Researcher: The target is a YdhG-like domain-containing protein from unclassified Parcubacteria: MAEPKTKVTKASVEKFLSGIKDAQKREDCTAISKMMEKAIKSKTEMWGASIVGFGRRTYTYANGKEGEWMVIGFAPRKQNIALYGLKVFTMTTAGLQEKKGENDFLLKLGKYKEGGGCLYINRLSDIDTKELEKITKLAVSRNK

The starting antibody Fv, with its heavy (HC) and light (LC) chains each numbered sequentially, is: VH: EVQLQQSGAELVKPGASVKLSCTASGFDSIFPDIHWVKQRPEQGLEWIGRIFVFLGTTKYDPKFQGKATITADTSSNTAYLQLSSLTSEDTAVYYCARGLYLDYWGQGTTLTVSS VL: DIVLTQSQKFMSTSVGDRVSVTCKASQNIDKWLAWYQQKPGQSPKALIYSASNRHSGVPDRFTGSGSGTDFTLTISNVQSEDLAEYFCQQFNSEPWTFGGGTKLEIK

The two are predicted to dock like this:
Amino acid sequence: MAEPKTKVTKASVEKFLSGIKDAQKREDCTAISKMMEKAIKSKTEMWGASIVGFGRRTYTYANGKEGEWMVIGFAPRKQNIALYGLKVFTMTTAGLQEKKGENDFLLKLGKYKEGGGCLYINRLSDIDTKELEKITKLAVSRNK
Amino acid sequence: EVQLQQSGAELVKPGASVKLSCTASGFDSIFPDIHWVKQRPEQGLEWIGRIFVFLGTTKYDPKFQGKATITADTSSNTAYLQLSSLTSEDTAVYYCARGLYLDYWGQGTTLTVSS
Amino acid sequence: DIVLTQSQKFMSTSVGDRVSVTCKASQNIDKWLAWYQQKPGQSPKALIYSASNRHSGVPDRFTGSGSGTDFTLTISNVQSEDLAEYFCQQFNSEPWTFGGGTKLEIK
């Protein structure tokens, strides 16, 4: 995989969340943040300007270098909320690939879209929150 | 095991109010979402509304605005349905259910409104 | 509000038969439709989510199909314990709504 451009910062997560102007998005992101924090019990950090990340893991990139990325996280977007680290991928000679059937647990999550290794939801009320918690705990467990 | 336990049957007079309860157990979750559903024998199932207990946010079918009030107590994982100005049309079984897919249902509470 | 119409209010069948319960939505709801079974004296039980996916523990003889506005629950090899009322429900948009139900009777 190519080395990501987004890096961890020292910016305040609390200030970032309280600064979300849309009330519904602020409430949804705050709830997601509390759920992810409970699931992982790791340091919460801003990655770039807008990604709230939980924990760290080491990746080997396509060029052979090692770097860090979050274990799980989320980012408020204008139209939705991006969720990071929940999908399962398998390393191949062509890079990280999604095997058929490997992410079938997502069928019960609710209304979501996929892209760039992320899940996208419009609102927390569009998904089954108990399934989100279950999926998040499984994702954390995979990184131990 | 996951359970939704509802309060017992109620017999009330027209014009009164009643408060029904639904307590969730067996969930390890900070996002309890509780839905209330009304069932009358020839009218089928009607979604009344839902609450995200942690956030306290609610949504109602417009037909139940002013009739129903959904509240919750986060410390006890209990949701409540209050019905006001009761009439014979409110005689029904009331269910609580959980999840986007309503895959967990309480046992139901029978409400009878009779003079 | 999205209206769900189950045009068949009652259906009679025999053990071993194949029956289909239909549900028509008043507007496009994509695949965001669920099916429930309610046996006499019991709470509803979830059968199918997202039009065609069986919940855990639901027998293979229950299959859901359709998308958009026209949906079908098919019960193959009907068993005596399938005596119940069957409801569709949409979760495309709030307020969530249910179909009027179809009572399945065994001859």

Modeller: The structures are computed rather than measured, so every effect on binding is a prediction too.

Researcher: In which direction does swapping HC serine 29 to asparagine and HC glycine 99 to proline push binding?

Modeller: Sharply downward, by prediction. Beforehand, HC Ser29 hydrogen-bonds to target Glu133, and HC Gly99 grazes target Asp128 and Lys130. The candidate has no reliable placement on the target. Proline may restrict a loop that needs glycine's freedom, but either swap could be responsible.

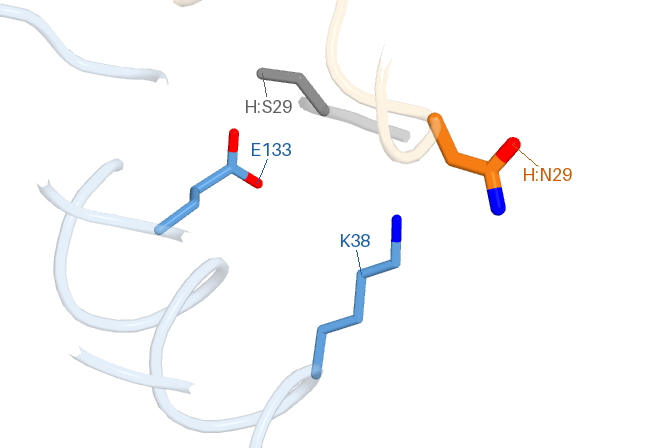
HC serine 29 to asparagine near target Lys38 and Glu133, overlaid on the reference pose, with the old side chain gray, the new orange and target residues blue. Here and below, any dashes link polar atoms that lie close in one sampled model; some don't hold up in repeat predictions, and the text doesn't count them.

Researcher: Does HC glycine 99 to asparagine alone make it bind better?

Modeller: No, predicted binding is far worse. Glycine's light touch on target Asp128 and Lys130 gives way to an uncertain binding position. That suggests little room for a side chain, or a backbone shape that favors glycine.

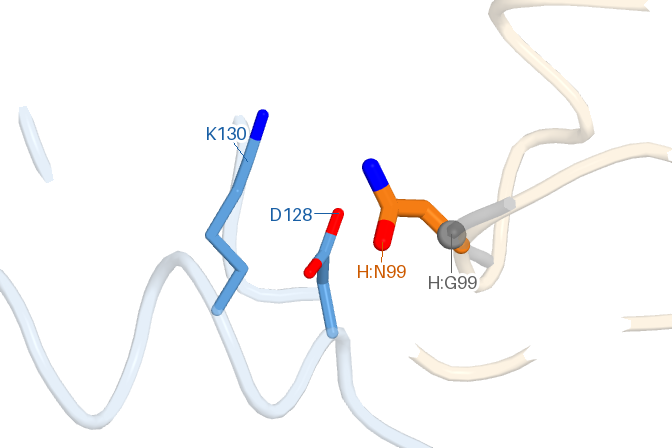
HC glycine 99 to asparagine, beside target Asp128 and Lys130.

Researcher: I'm considering ordering HC leucine 55 to glycine with HC threonine 57 to tyrosine. Better or worse?

Modeller: Better in the predictions, so this becomes the reference and both swaps carry forward. HC Leu55 rests against target Ala31, whereas glycine only skims target Glu27. HC 57 goes from brushing that glutamate to laying a tyrosine against target Gln24.

Nearby, HC Arg50 loses an unfavorable closeness to target Arg123 and hydrogen-bonds to the backbone of target Ser125. LC His55 also gains a hydrogen bond to target Lys108. The broad ring and these adjustments may all help, though this candidate cannot separate the swaps.

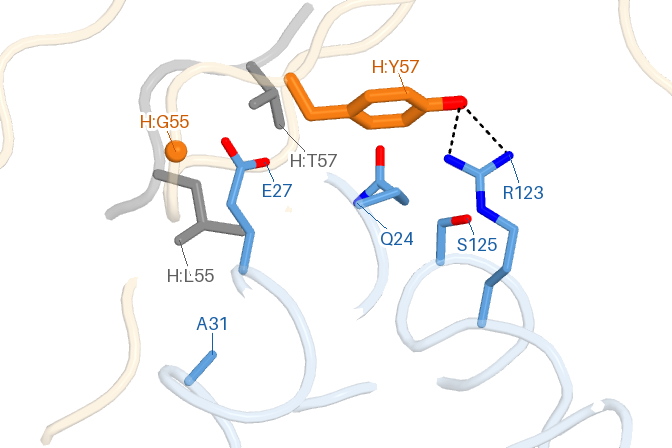
HC leucine 55 to glycine and threonine 57 to tyrosine, with target Gln24, Glu27, Ala31, Arg123 and Ser125.

Researcher: If we swap HC phenylalanine 52 to serine and LC tyrosine 49 to leucine, does binding suffer?

Modeller: Yes, it is expected to suffer badly. HC Phe52 packs against target Leu124, Ser125 and Thr129, and the framework residue LC Tyr49 against target Lys108. Without both rings, no dependable pose emerges. Lost packing surface is a likely cause, with each swap's share unknown.

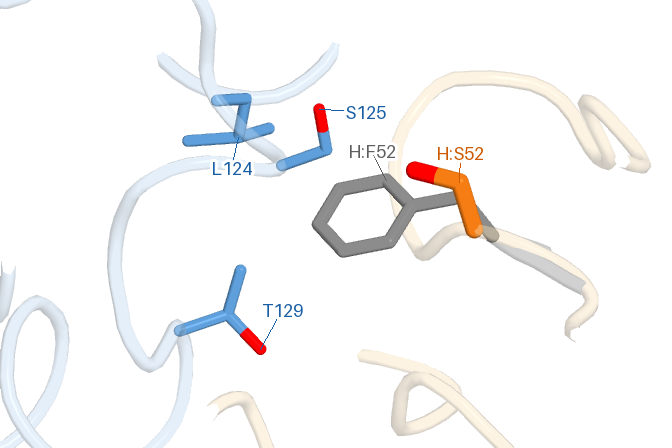
HC phenylalanine 52 to serine, overlaid on the reference pose, with target Leu124, Ser125 and Thr129.

Researcher: Would HC glycine 99 to asparagine, made on the current reference, outcompete it?

Modeller: No, it is predicted to lose heavily. Glycine just brushes target Asp128, while asparagine packs against target Lys130. HC Arg50 gains packing on target Ser125, but HC Phe52, Arg98 and Tyr101 lose theirs on target Leu124, Lys130 and Asp128, respectively. The added side chain seems to unsettle the surrounding fit.

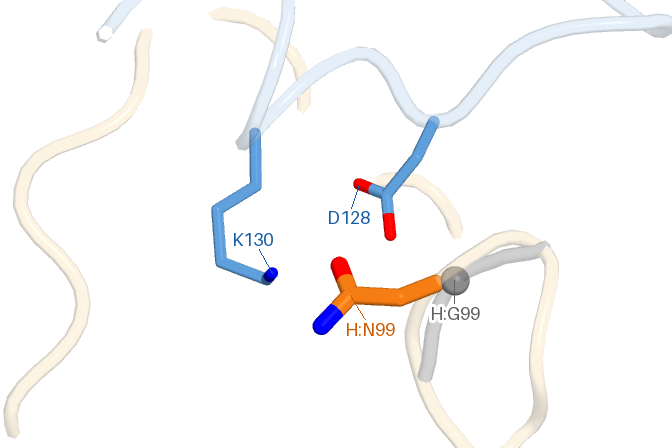
HC glycine 99 to asparagine, with target Asp128 and Lys130.

Researcher: Which way do HC aspartate 28 to arginine and HC isoleucine 30 to tyrosine move binding?

Modeller: Steeply downward, as modelled. HC Asp28 forms a salt bridge with target Lys137, despite lying near the like-charged target Glu133, and HC Ile30 sits against target Met35. The candidate cannot be placed with confidence. Arginine might repel the lysine, tyrosine might crowd the methionine, or both.

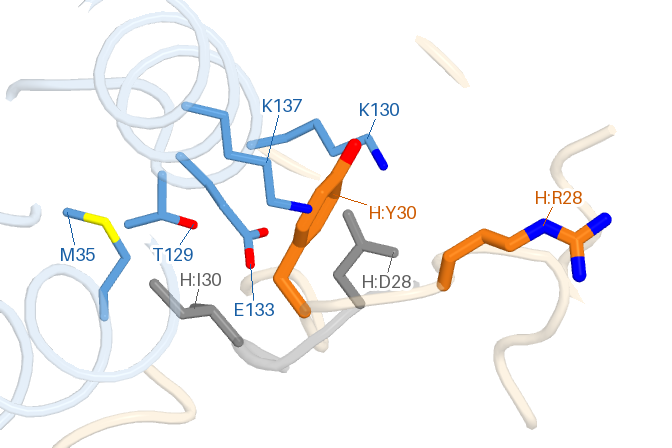
HC aspartate 28 to arginine and isoleucine 30 to tyrosine, overlaid on the reference pose near target Met35, Glu133 and Lys137.

Researcher: Quick question: does LC tryptophan 96 to phenylalanine improve binding?

Modeller: Yes, predicted binding goes up, and the swap joins the reference. Neither ring touches the target steadily, and HC Arg98 loses its packing on target Lys130, so the contacts don't explain the gain.

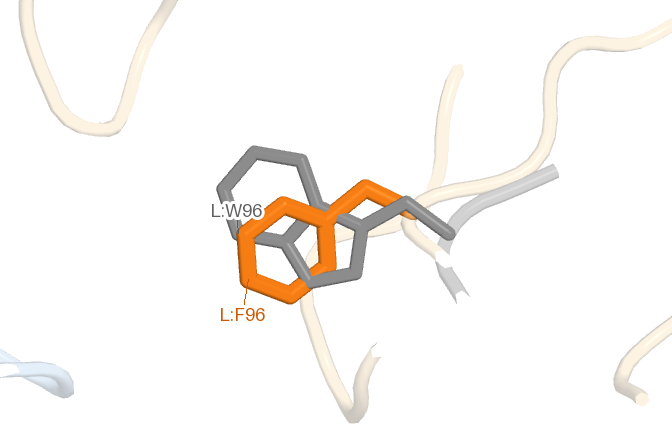
LC tryptophan 96 to phenylalanine, with no target residue close enough to draw.

Researcher: If I order HC proline 32 to tyrosine, should I expect better or worse binding?

Modeller: Far worse, by prediction. HC Pro32 has no stable target contact, yet with tyrosine the binding position becomes uncertain. Proline's rigid ring may shape the loop that presents HC residues 28 to 31, or tyrosine may simply be too large.

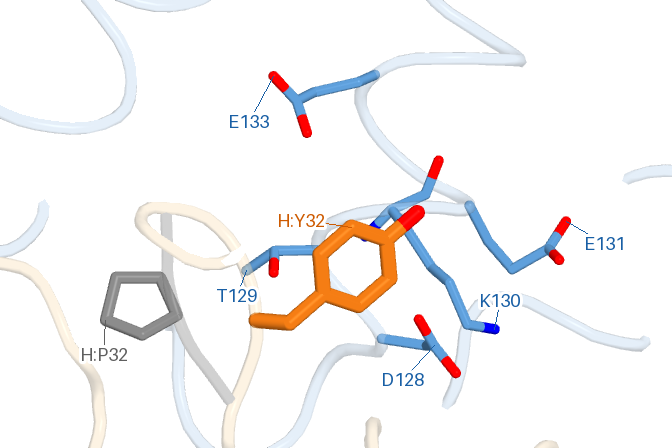
HC proline 32 to tyrosine, overlaid on the reference pose near target Thr129, Lys130 and Glu133.

Researcher: With LC Phe96 in place, would binding suffer from HC glycine 99 to asparagine?

Modeller: Yes, computed binding falls a long way. Asparagine presses against target Asp128, which glycine only grazes, and HC Leu100 loses its backbone hydrogen bond to that residue. HC Asp28's salt bridge to target Lys137 and HC Phe54's packing on target Lys34 also go. Closer contact here apparently costs more than it brings.

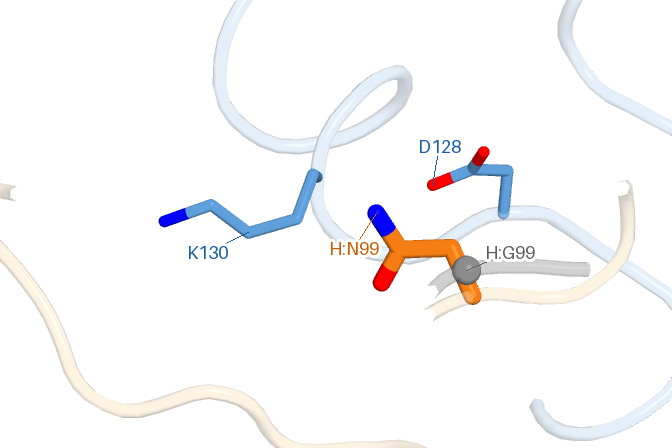
HC glycine 99 to asparagine, near target Asp128 and Lys130.

Researcher: Would HC proline 32 to tyrosine plus LC asparagine 92 to serine outcompete the reference?

Modeller: No, it is expected to lose by a wide margin. In the reference, LC Asn92 hydrogen-bonds through its backbone to target Lys111, but this candidate gives no trustworthy pose for comparison. The HC swap alone has a similar outcome, so serine's effect is unknown.

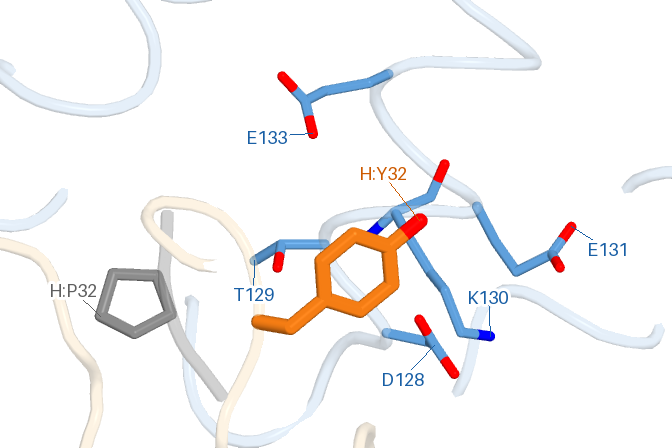
HC proline 32 to tyrosine, placed on the reference pose beside target Asp128, Thr129 and Glu131.

Researcher: Where does binding go with HC proline 32 to tyrosine and HC glycine 99 to asparagine together?

Modeller: Far downward in the predictions. Neither original residue makes much target contact, yet replacing both leaves no credible pose. Each swap is unfavorable alone, and neither appears to rescue the other.

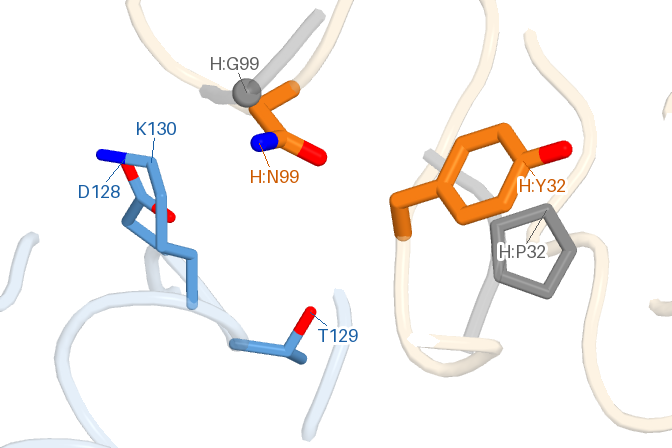
HC proline 32 to tyrosine and glycine 99 to asparagine, with target Asp128, Thr129 and Lys130.

Researcher: Does LC glutamate 94 to glutamine make it bind better?

Modeller: No, it is predicted to bind worse. The swap removes a negative charge while keeping a similar size. Neither residue has a lasting target contact, so the contacts leave this unexplained.

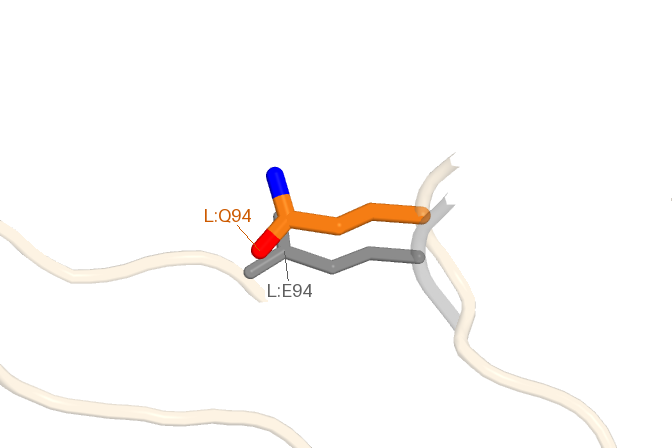
LC glutamate 94 to glutamine, with no target residue near enough to show.

Researcher: I'm weighing HC tyrosine 57 to threonine, the starting residue. Better or worse than the reference?

Modeller: Worse; modelled binding drops. In this reference HC Tyr57 only brushes target Gln24, while threonine hydrogen-bonds to target Glu27, so the contacts offer no clear reason. The swap does isolate tyrosine's contribution, at least with HC Gly55 present.

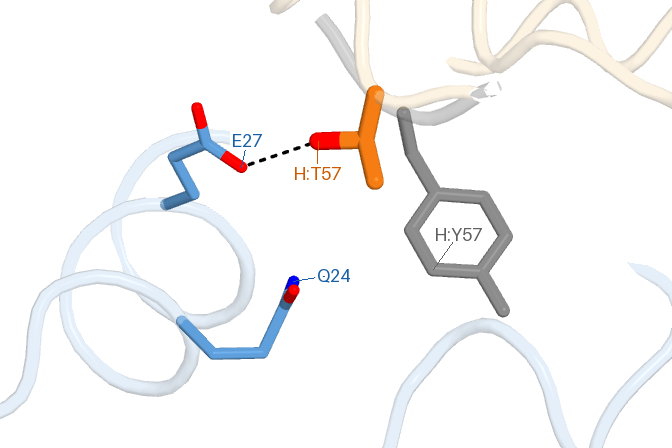
HC tyrosine 57 to threonine, with target Gln24 and Glu27.

Researcher: Would binding suffer with HC aspartate 103 to glutamine?

Modeller: Yes, it is predicted to weaken. HC Asp103 forms salt bridges with target Lys108 and Lys130, although the acidic target Asp128 and Glu131 are close. Neutral glutamine instead hydrogen-bonds to target Asp128. HC Phe27, Ser29 and Pro32 gain contacts around target Thr129 and Lys130, while HC Asp28 loses its bridge to target Lys137 and HC Phe52 and Phe54 lose some packing. Attraction to the lysines probably outweighs the nearby repulsion.

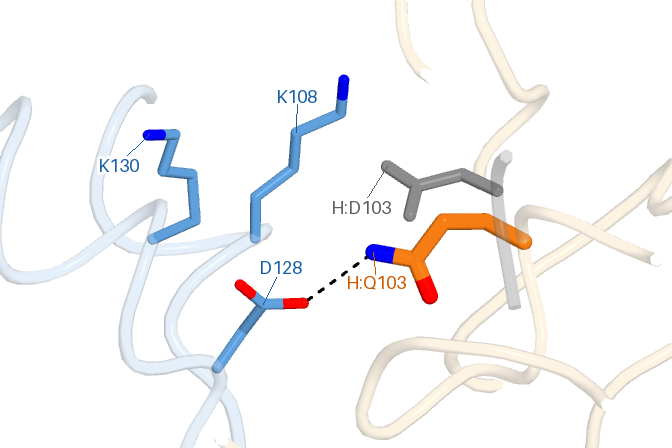
HC aspartate 103 to glutamine, with target Lys108, Asp128 and Lys130.

Researcher: Would HC phenylalanine 31 to glutamine outcompete the reference?

Modeller: No, the predictions put it far behind. HC Phe31 lies against target Ala31 and Met35, whereas glutamine holds no steady contact. A polar amide seems a poor match for that hydrophobic patch of helix.

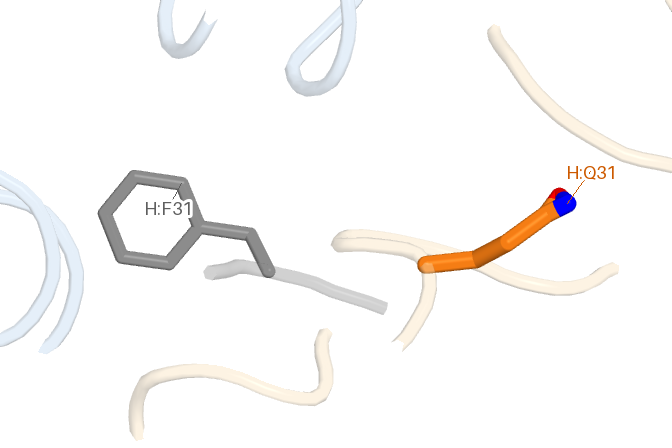
HC phenylalanine 31 to glutamine, with the reference overlaid on the candidate's pose and no target residue close enough to draw.

Researcher: Which design comes out best overall?

Modeller: The one combining HC leucine 55 to glycine, HC threonine 57 to tyrosine and LC tryptophan 96 to phenylalanine. It is predicted to bind far better than the start, with moderate confidence in its interface: VH: EVQLQQSGAELVKPGASVKLSCTASGFDSIFPDIHWVKQRPEQGLEWIGRIFVFGGYTKYDPKFQGKATITADTSSNTAYLQLSSLTSEDTAVYYCARGLYLDYWGQGTTLTVSS VL: DIVLTQSQKFMSTSVGDRVSVTCKASQNIDKWLAWYQQKPGQSPKALIYSASNRHSGVPDRFTGSGSGTDFTLTISNVQSEDLAEYFCQQFNSEPFTFGGGTKLEIK

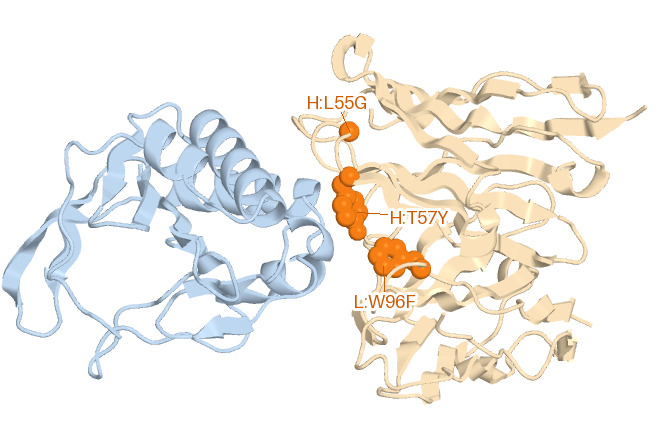
The final complex, with the target pale blue, the binder pale orange and side chains that differ from the start as orange spheres.

Researcher: What does this target want from a binder?

Modeller: The predictions favor hydrophobic packing flanked by acids that meet its lysines. HC Ile30, Phe31 and Phe54 cover the target helix around Ala31, Lys34 and Met35, and HC Phe52 covers target Leu124, Ser125 and Thr129. HC Asp28 pairs with target Lys38 and Lys137, and HC Asp103 with target Lys108 and Lys130. Of these, only HC Phe31 and Asp103 are supported by single swaps.

HC Leu100 and Tyr101, with LC Trp32 and Tyr49, add packing around target Asp128 and target Lys108 to Lys111. The predictions also prefer HC Tyr57, LC Phe96 and LC Glu94, despite little or no direct contact. They argue against making HC 31 polar, neutralizing HC 103, or putting larger residues in place of HC Pro32 and Gly99, which probably matter for loop shape and fit.